The target is a bacterial ABM domain-containing protein.

Target sequence: MYVTELLSWQAKDKVTDQAMVLAVEAMLDDLRSLPGFLFQNLSKDSQDNWVEVYFWRTAEDAHQSNERMANKASLQQLMQLIKPESLKMEVMTPLQDSGFFLKNNISL

Starting nanobody (VHH), numbered sequentially along the chain: QLQLVESGGGLVQAGGSMRLSCAASGSVPNQWMGWHRQAPGKQRELVAAIVYAYLLYDDSVKGRFTISRDNTKNTVYLQMNSLKVEDTAVYYCARIAQGRPNQIYWGQGTQVTVSS

Predicted complex (target, then binder):
């Protein structure tokens, strides 16, 4: 079993897409070292909101990641690009999936 | 009904310290908690916030101010050390509830005056 974490935010004025992508990419080494990390991607929706999807082994792993990342330079850099009042975060239990982790030999 | 009540403001000499408190009554959002300030003739600006687990500070207060919370008392605090005359402002606490759109709830404000 795994959980989905969804984040969304708006960029500050004059932040380019490339700057946002690079800032999120800069977190990947820190994220990969966290307990329970499985997956991350970054997209933009049709309304220019940035949307990040995570998969974690447990809801506690997802919630603890916030504290574990809070003092990392990578996250502090990303937060400089974001309108902080726009941030949304939700952890959800999957009710259905296509079996990607099993088909790719990823143990949950 | 949600109400946010600030306390702890007043007059303090430069170099001094002051602690602001913001207690909430009712069922309140706890994902975004923060303090803004508005000096005479200026726009309201963010001072410090707790955004989920992340702590954010305006550059002008980093190292001097500390935001914290006590969820059992439904209260957020701003510890202000090494106060400067330019910190003089009305300080407002705020909470943001996640939604479509996000909803901002404001306190009534508390005056902080730093004298030289």
């Amino acid at each position: 079993m795994y959980v989905t974490e969804l984040l969304s935010w708006q960029a500050k004025d004059k932040v380019t897409d490339q700057a946002m992508v690079l800032a999120v990419e800069a977190m990947l080494d820190d994220l990969r070292s966290l307990p329970g990390f499985l997956f991350q991607n970054l997209s933009k929706d049709s309304q220019d909101n940035w949307v990040e999807v995570y998969f974690w082994r447990t809801a506690e792993d997802a919630h603890q990641s916030n504290e574990r990342m809070a003092n990392k330079a990578s996250l502090q850099q990303l937060m400089q690009l974001i309108k902080p009042e726009s941030l949304k975060m939700e952890v959800m239990t999957p009710l259905q999936d296509s079996g990607f982790f099993l088909k790719n030999n990823i143990s949950l | 009904q949600l109400q946010l009540v600030e306390s702890g403001g007043g007059l303090v000499q430069a170099g001094g310290s002051m602690r602001l408190s913001c207690a909430a009554s009712g069922s309140v959002p706890n994902q975004w908690m923060g303090w803004h300030r508005q000096a005479p003739g200026k726009q309201r600006e963010l001072v410090a916030a707790i955004v989920y687990a992340y702590l954010l500070y305006d550059d002008s207060v980093k190292g001097r101010f500390t935001i914290s919370r006590d969820n059992t008392k439904n209260t957020v605090y701003l510890q202000m050390n090494s106060l400067k005359v330019e910190d003089t402002a009305v300080y407002y606490c705020a909470r943001i509830a996640q939604g479509r759109p996000n909803q901002i709830y404001w306190g009534q404000g508390t005056q902080v005056t730093v004298s030289s």

All structures and binding changes here come from a prediction model and its scoring, not from experiments.

The first mutant carries Q98Y, in the binder's CDR3. The original glutamine lies against target K88 and hydrogen bonds to the backbone of target M89. Predicted binding is reduced relative to the starting design, which remains the current lead. The model cannot place the mutant reliably, so its contacts are unknown, but a rigid aromatic ring may be unable to reproduce the amide's backbone bond.

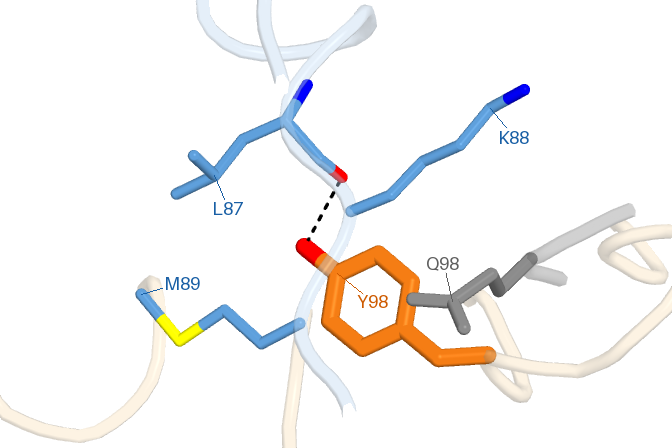
Q98Y beside target L87, K88 and M89, with the old side chain in gray, the new one in orange and target residues in blue. In every panel, a dashed line is a polar contact in that particular model; the discussion ignores those that don't recur across predictions.

Q98M replaces the same glutamine, the partner of target K88 and M89, with a flexible side chain of similar size. This mutant is inferior by the score and has no dependable pose. Methionine cannot donate a side-chain hydrogen bond, which suggests that size and flexibility alone are not enough here.

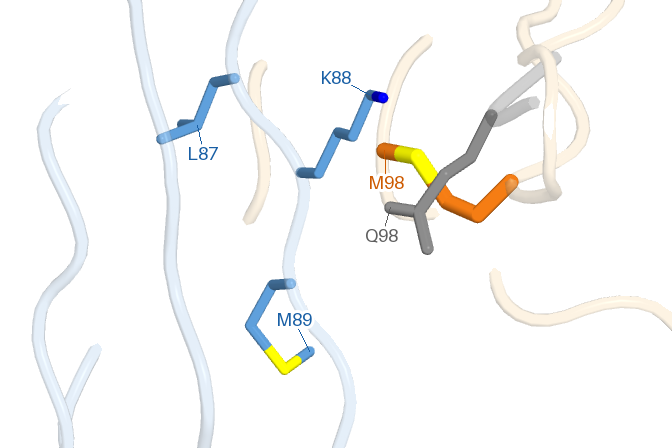
Q98M, shown with target L87, K88 and M89.

Also in CDR3, I96W puts a large indole in place of an isoleucine that rests against target E85. The mutant is predicted to bind worse than the current lead. No clear binding arrangement emerges, though one possibility is that tryptophan needs more room than the site offers.

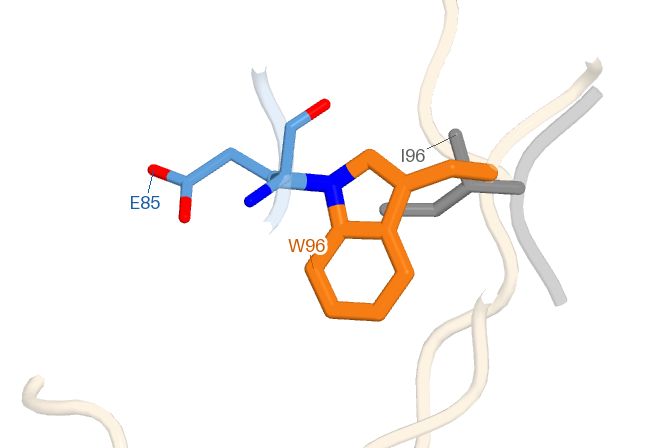
I96W next to target E85.

In CDR1, W32K changes the tryptophan that sits against target P84. Predicted binding is reduced, and the nanobody's placement becomes uncertain. Aromatic rings often stack well on proline, and a flexible, charged lysine probably makes a poor substitute for that flat surface.

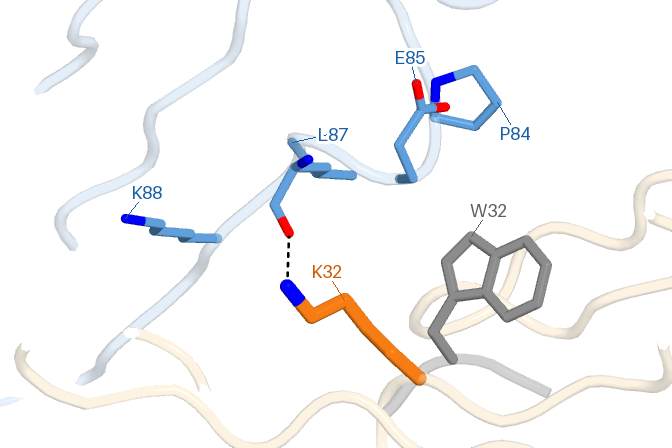
W32K with target P84, E85, L87 and K88.

I96L exchanges the isoleucine touching target E85 for its isomer. By the score, the mutant is inferior to the current lead, and its modelled complex is too uncertain to interpret. The two residues have the same volume, so shape may matter: isoleucine branches at the β-carbon, while leucine branches one carbon farther out.

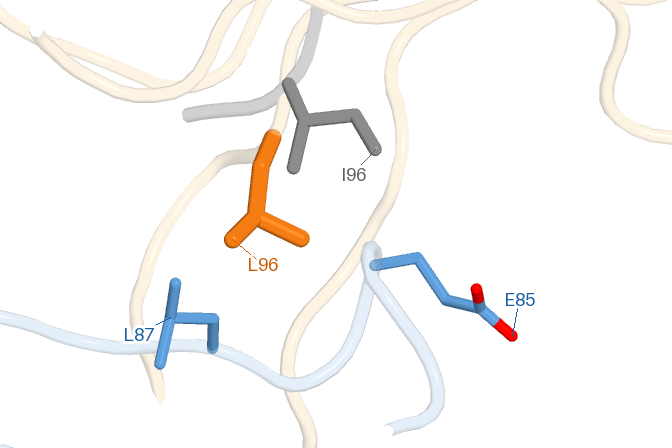
I96L near target E85 and L87.

The CDR2 mutation A53R introduces a long, positive side chain where alanine contacts target N66 and E67. The mutant is predicted to bind worse, and the model finds no convincing way to dock it. Arginine could in principle pair with E67, but the close approach to this target helix may leave space only for something small.

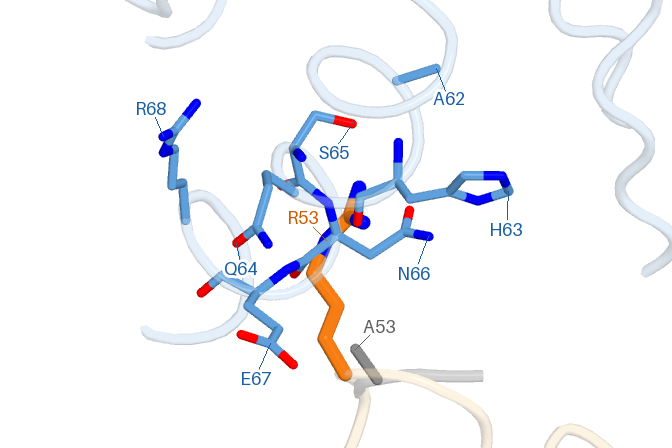
A53R laid onto the current lead's pose, with target residues A62 through R68.

G99E adds an acidic side chain to a CDR3 glycine whose backbone hydrogen bonds to target K88. Predicted binding is reduced, so the starting design is still the current lead. There is no trustworthy pose to explain the result. Glycine allows backbone angles that other residues disfavor, and the loop may depend on that freedom.

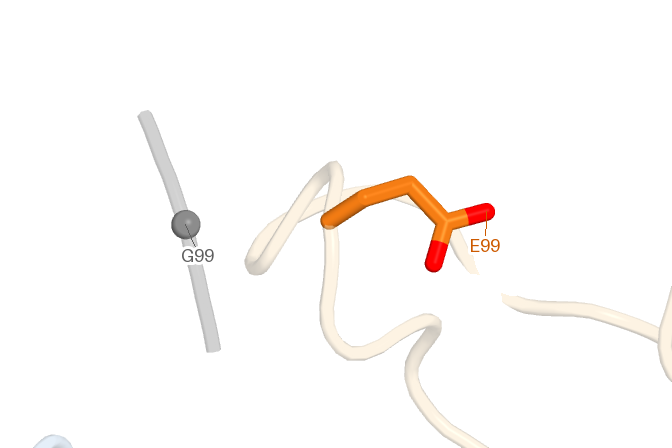
G99E laid onto the current lead's pose, with no target residue close enough to be drawn.

In CDR2, Y54V substitutes a small hydrophobic residue for a tyrosine that hydrogen bonds to target N66 and touches N66, M69, A70 and L75. Predicted binding is greatly improved, and this mutant becomes the current lead. V54 retains only the contacts with target A70 and L75. Elsewhere, binder V51 gains a contact with target M79, while binder Y52 loses its hydrogen bond to the backbone of target M89. Valine suits the nonpolar pair of A70 and L75, and its smaller size may let CDR2 settle more comfortably against the helices. A residue with many contacts is thus not necessarily the best fit.

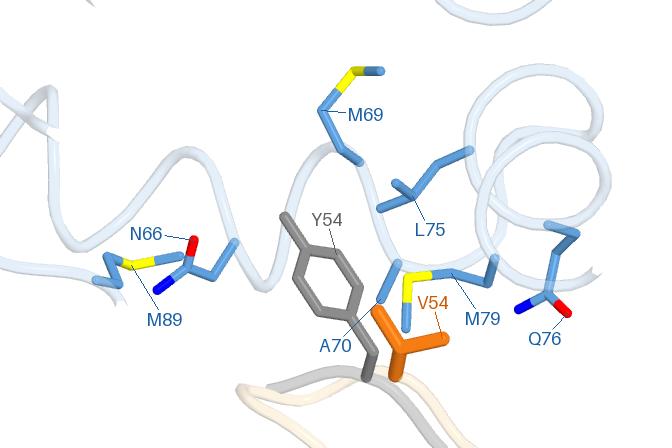
Y54V among target N66, M69, A70, L75 and M79.

With Y54V carried forward, W32Y swaps one aromatic residue for another. In the current lead, W32 lies against target P84 and E85 and hydrogen bonds to the P84 backbone. Predicted binding is essentially unchanged, and the mutation is not kept. Y32 touches only P84, without the hydrogen bond. Taken with W32K, this suggests that a ring against the proline matters more than tryptophan's additional contacts.

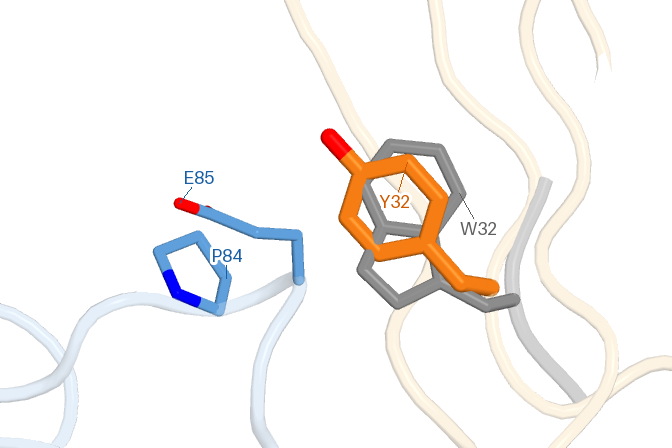
W32Y beside target P84 and E85.

Q103K places a positive charge at a CDR3 position where glutamine has no consistent contact with the target. The mutant is about level with the current lead by the score, so Q103 stays. Lysine makes no lasting contact either, which probably explains why the change matters so little.

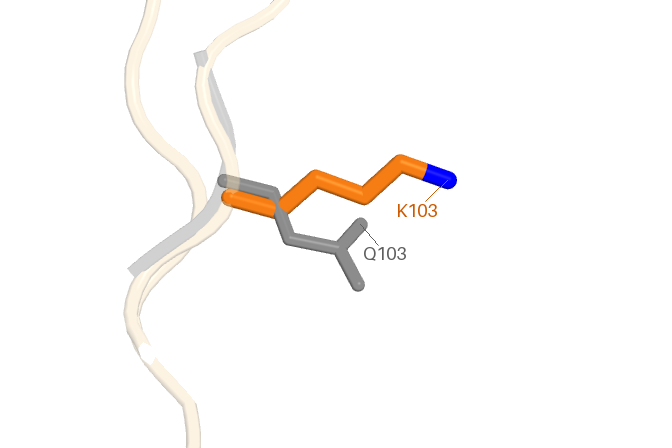
Q103K, with no target residue within drawing distance.

R100Q removes the charge from a CDR3 arginine that only grazes target K88. The mutant is predicted to bind about as well as the current lead and is not adopted. Q100 has the same marginal contact. Any repulsion between the arginine and K88 seems too weak for its removal to help.

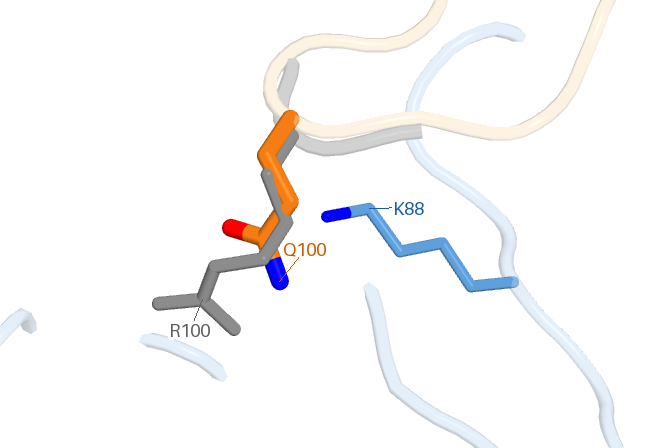
R100Q near target K88.

L56M lengthens a CDR2 side chain that nestles against target M79 and P84. This mutant is inferior by the score, and L56 is retained. Methionine reaches the same two residues, but binder A53 loses its contact with target N66. Branched leucine may hold CDR2 in position better than the more flexible methionine does.

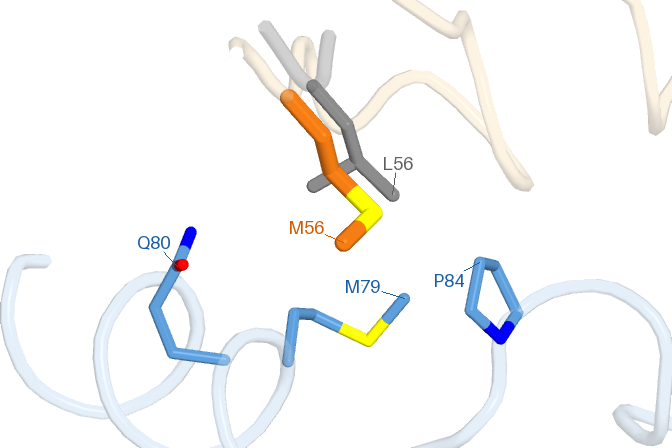
L56M with target M79, Q80 and P84.

I96V trims one carbon from the isoleucine that contacts target E85. Predicted binding is improved, and the current lead now carries both Y54V and I96V. V96 still meets E85, and binder I104 now does too. Valine preserves the β-branching that leucine and tryptophan lack, and its smaller size may let the neighboring part of CDR3 draw closer. Those other two residues were tried before Y54V, however, so the comparison is imperfect.

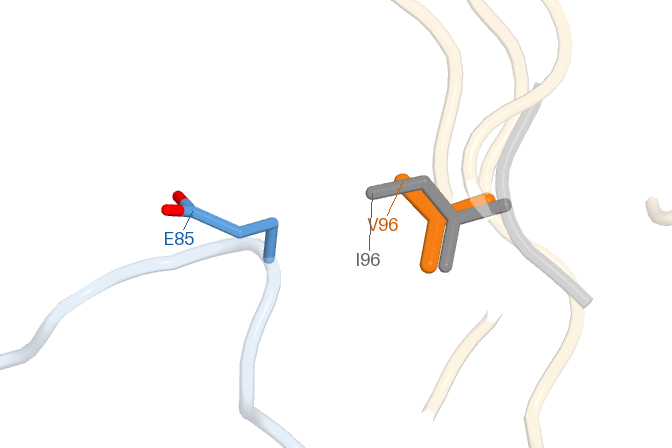
I96V next to target E85.

Q98W puts an indole where glutamine touches target K88 and hydrogen bonds to the M89 backbone. The mutant is predicted to bind far worse than the current lead and cannot be placed with confidence. Tyrosine, methionine and tryptophan all fall short here, consistent with a need for glutamine's slim shape and amide group beside the target strand.

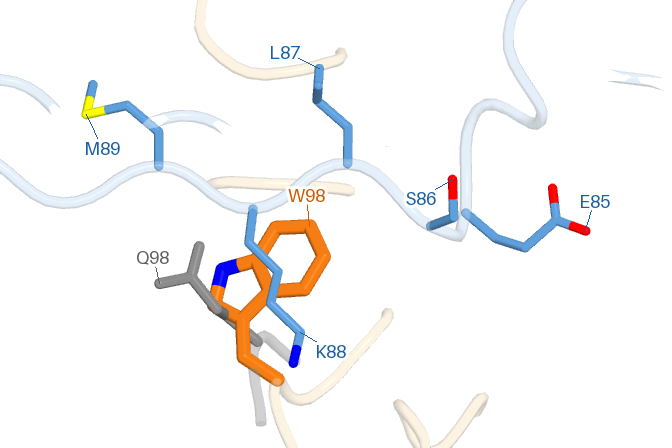
Q98W alongside target residues E85 through M89.

A53R is now made in the presence of Y54V and I96V, with the alanine still lying against target N66 and E67. Predicted binding is sharply reduced, again without a reliable structure. A loss in both backgrounds supports the idea that arginine is too large for this spot.

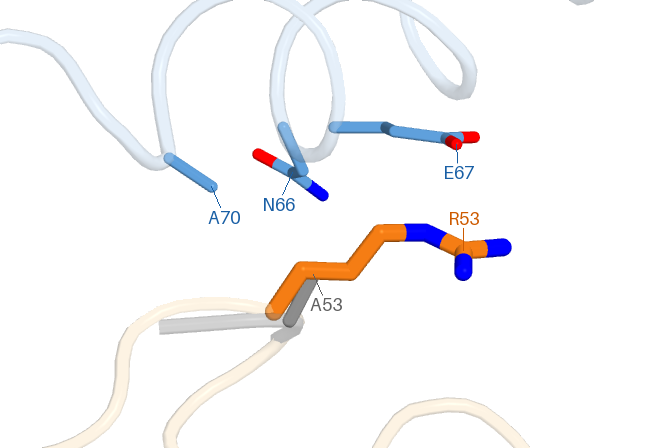
A53R with target N66, E67 and A70.

G99D gives a short acidic side chain to the glycine whose backbone hydrogen bonds to target K88. By the score, this mutant is far inferior to the current lead. D99 keeps the backbone bond, but binder Q98 loses its hydrogen bond to target M89, and binder N102 no longer rests against K88. Binder R100 also ends up close to the like charge of K88. Together with G99E, this suggests that an acidic replacement distorts the loop at a cost greater than any attraction to the lysine.

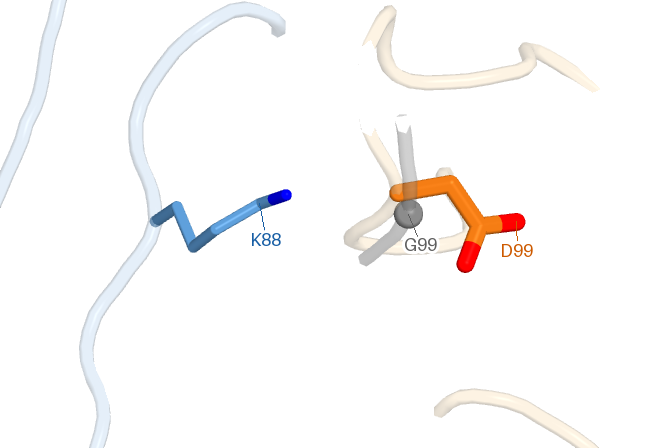
G99D beside target K88.

The best design overall carries Y54V and I96V. It is predicted to bind far better than the starting nanobody, although the model is only moderately confident in its interface.

Final sequence: QLQLVESGGGLVQAGGSMRLSCAASGSVPNQWMGWHRQAPGKQRELVAAIVYAVLLYDDSVKGRFTISRDNTKNTVYLQMNSLKVEDTAVYYCARVAQGRPNQIYWGQGTQVTVSS

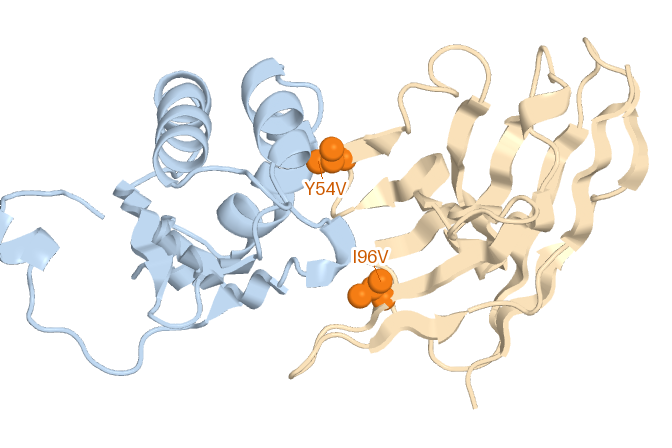
The whole final complex, with the target in pale blue, the binder in pale orange and the side chains from Y54V and I96V as orange spheres.

The predictions favor a binder that meets this target's helices with compact, nonpolar CDR2 side chains. Binder A53 sits against target N66 and E67, V54 against A70 and L75, V51 against M79, and L56 against M79 and P84. The largest predicted gain comes from valine in place of tyrosine at position 54. Aromatic residues have their place nearby: binder Y52, which is not varied, covers target L87 and M89, and either tryptophan or tyrosine at binder position 32 suits target P84.

Along target E85 to M89, the predictions favor a CDR3 that combines close packing with backbone hydrogen bonds. That means a small β-branched residue at binder position 96, joined by I104 against target E85, glutamine at 98 for the M89 backbone, and glycine at 99 for K88. Binder N102 adds hydrogen bonds to the backbone of target E85 and L87. Binder positions 100 and 103 tolerate the charge changes tried but gain nothing from them. The substitutions to avoid, by these predictions, are lysine at 32, arginine at 53, methionine at 56, leucine or tryptophan at 96, aromatic residues or methionine at 98, and acidic residues at 99, even where an opposite charge on the target looks inviting.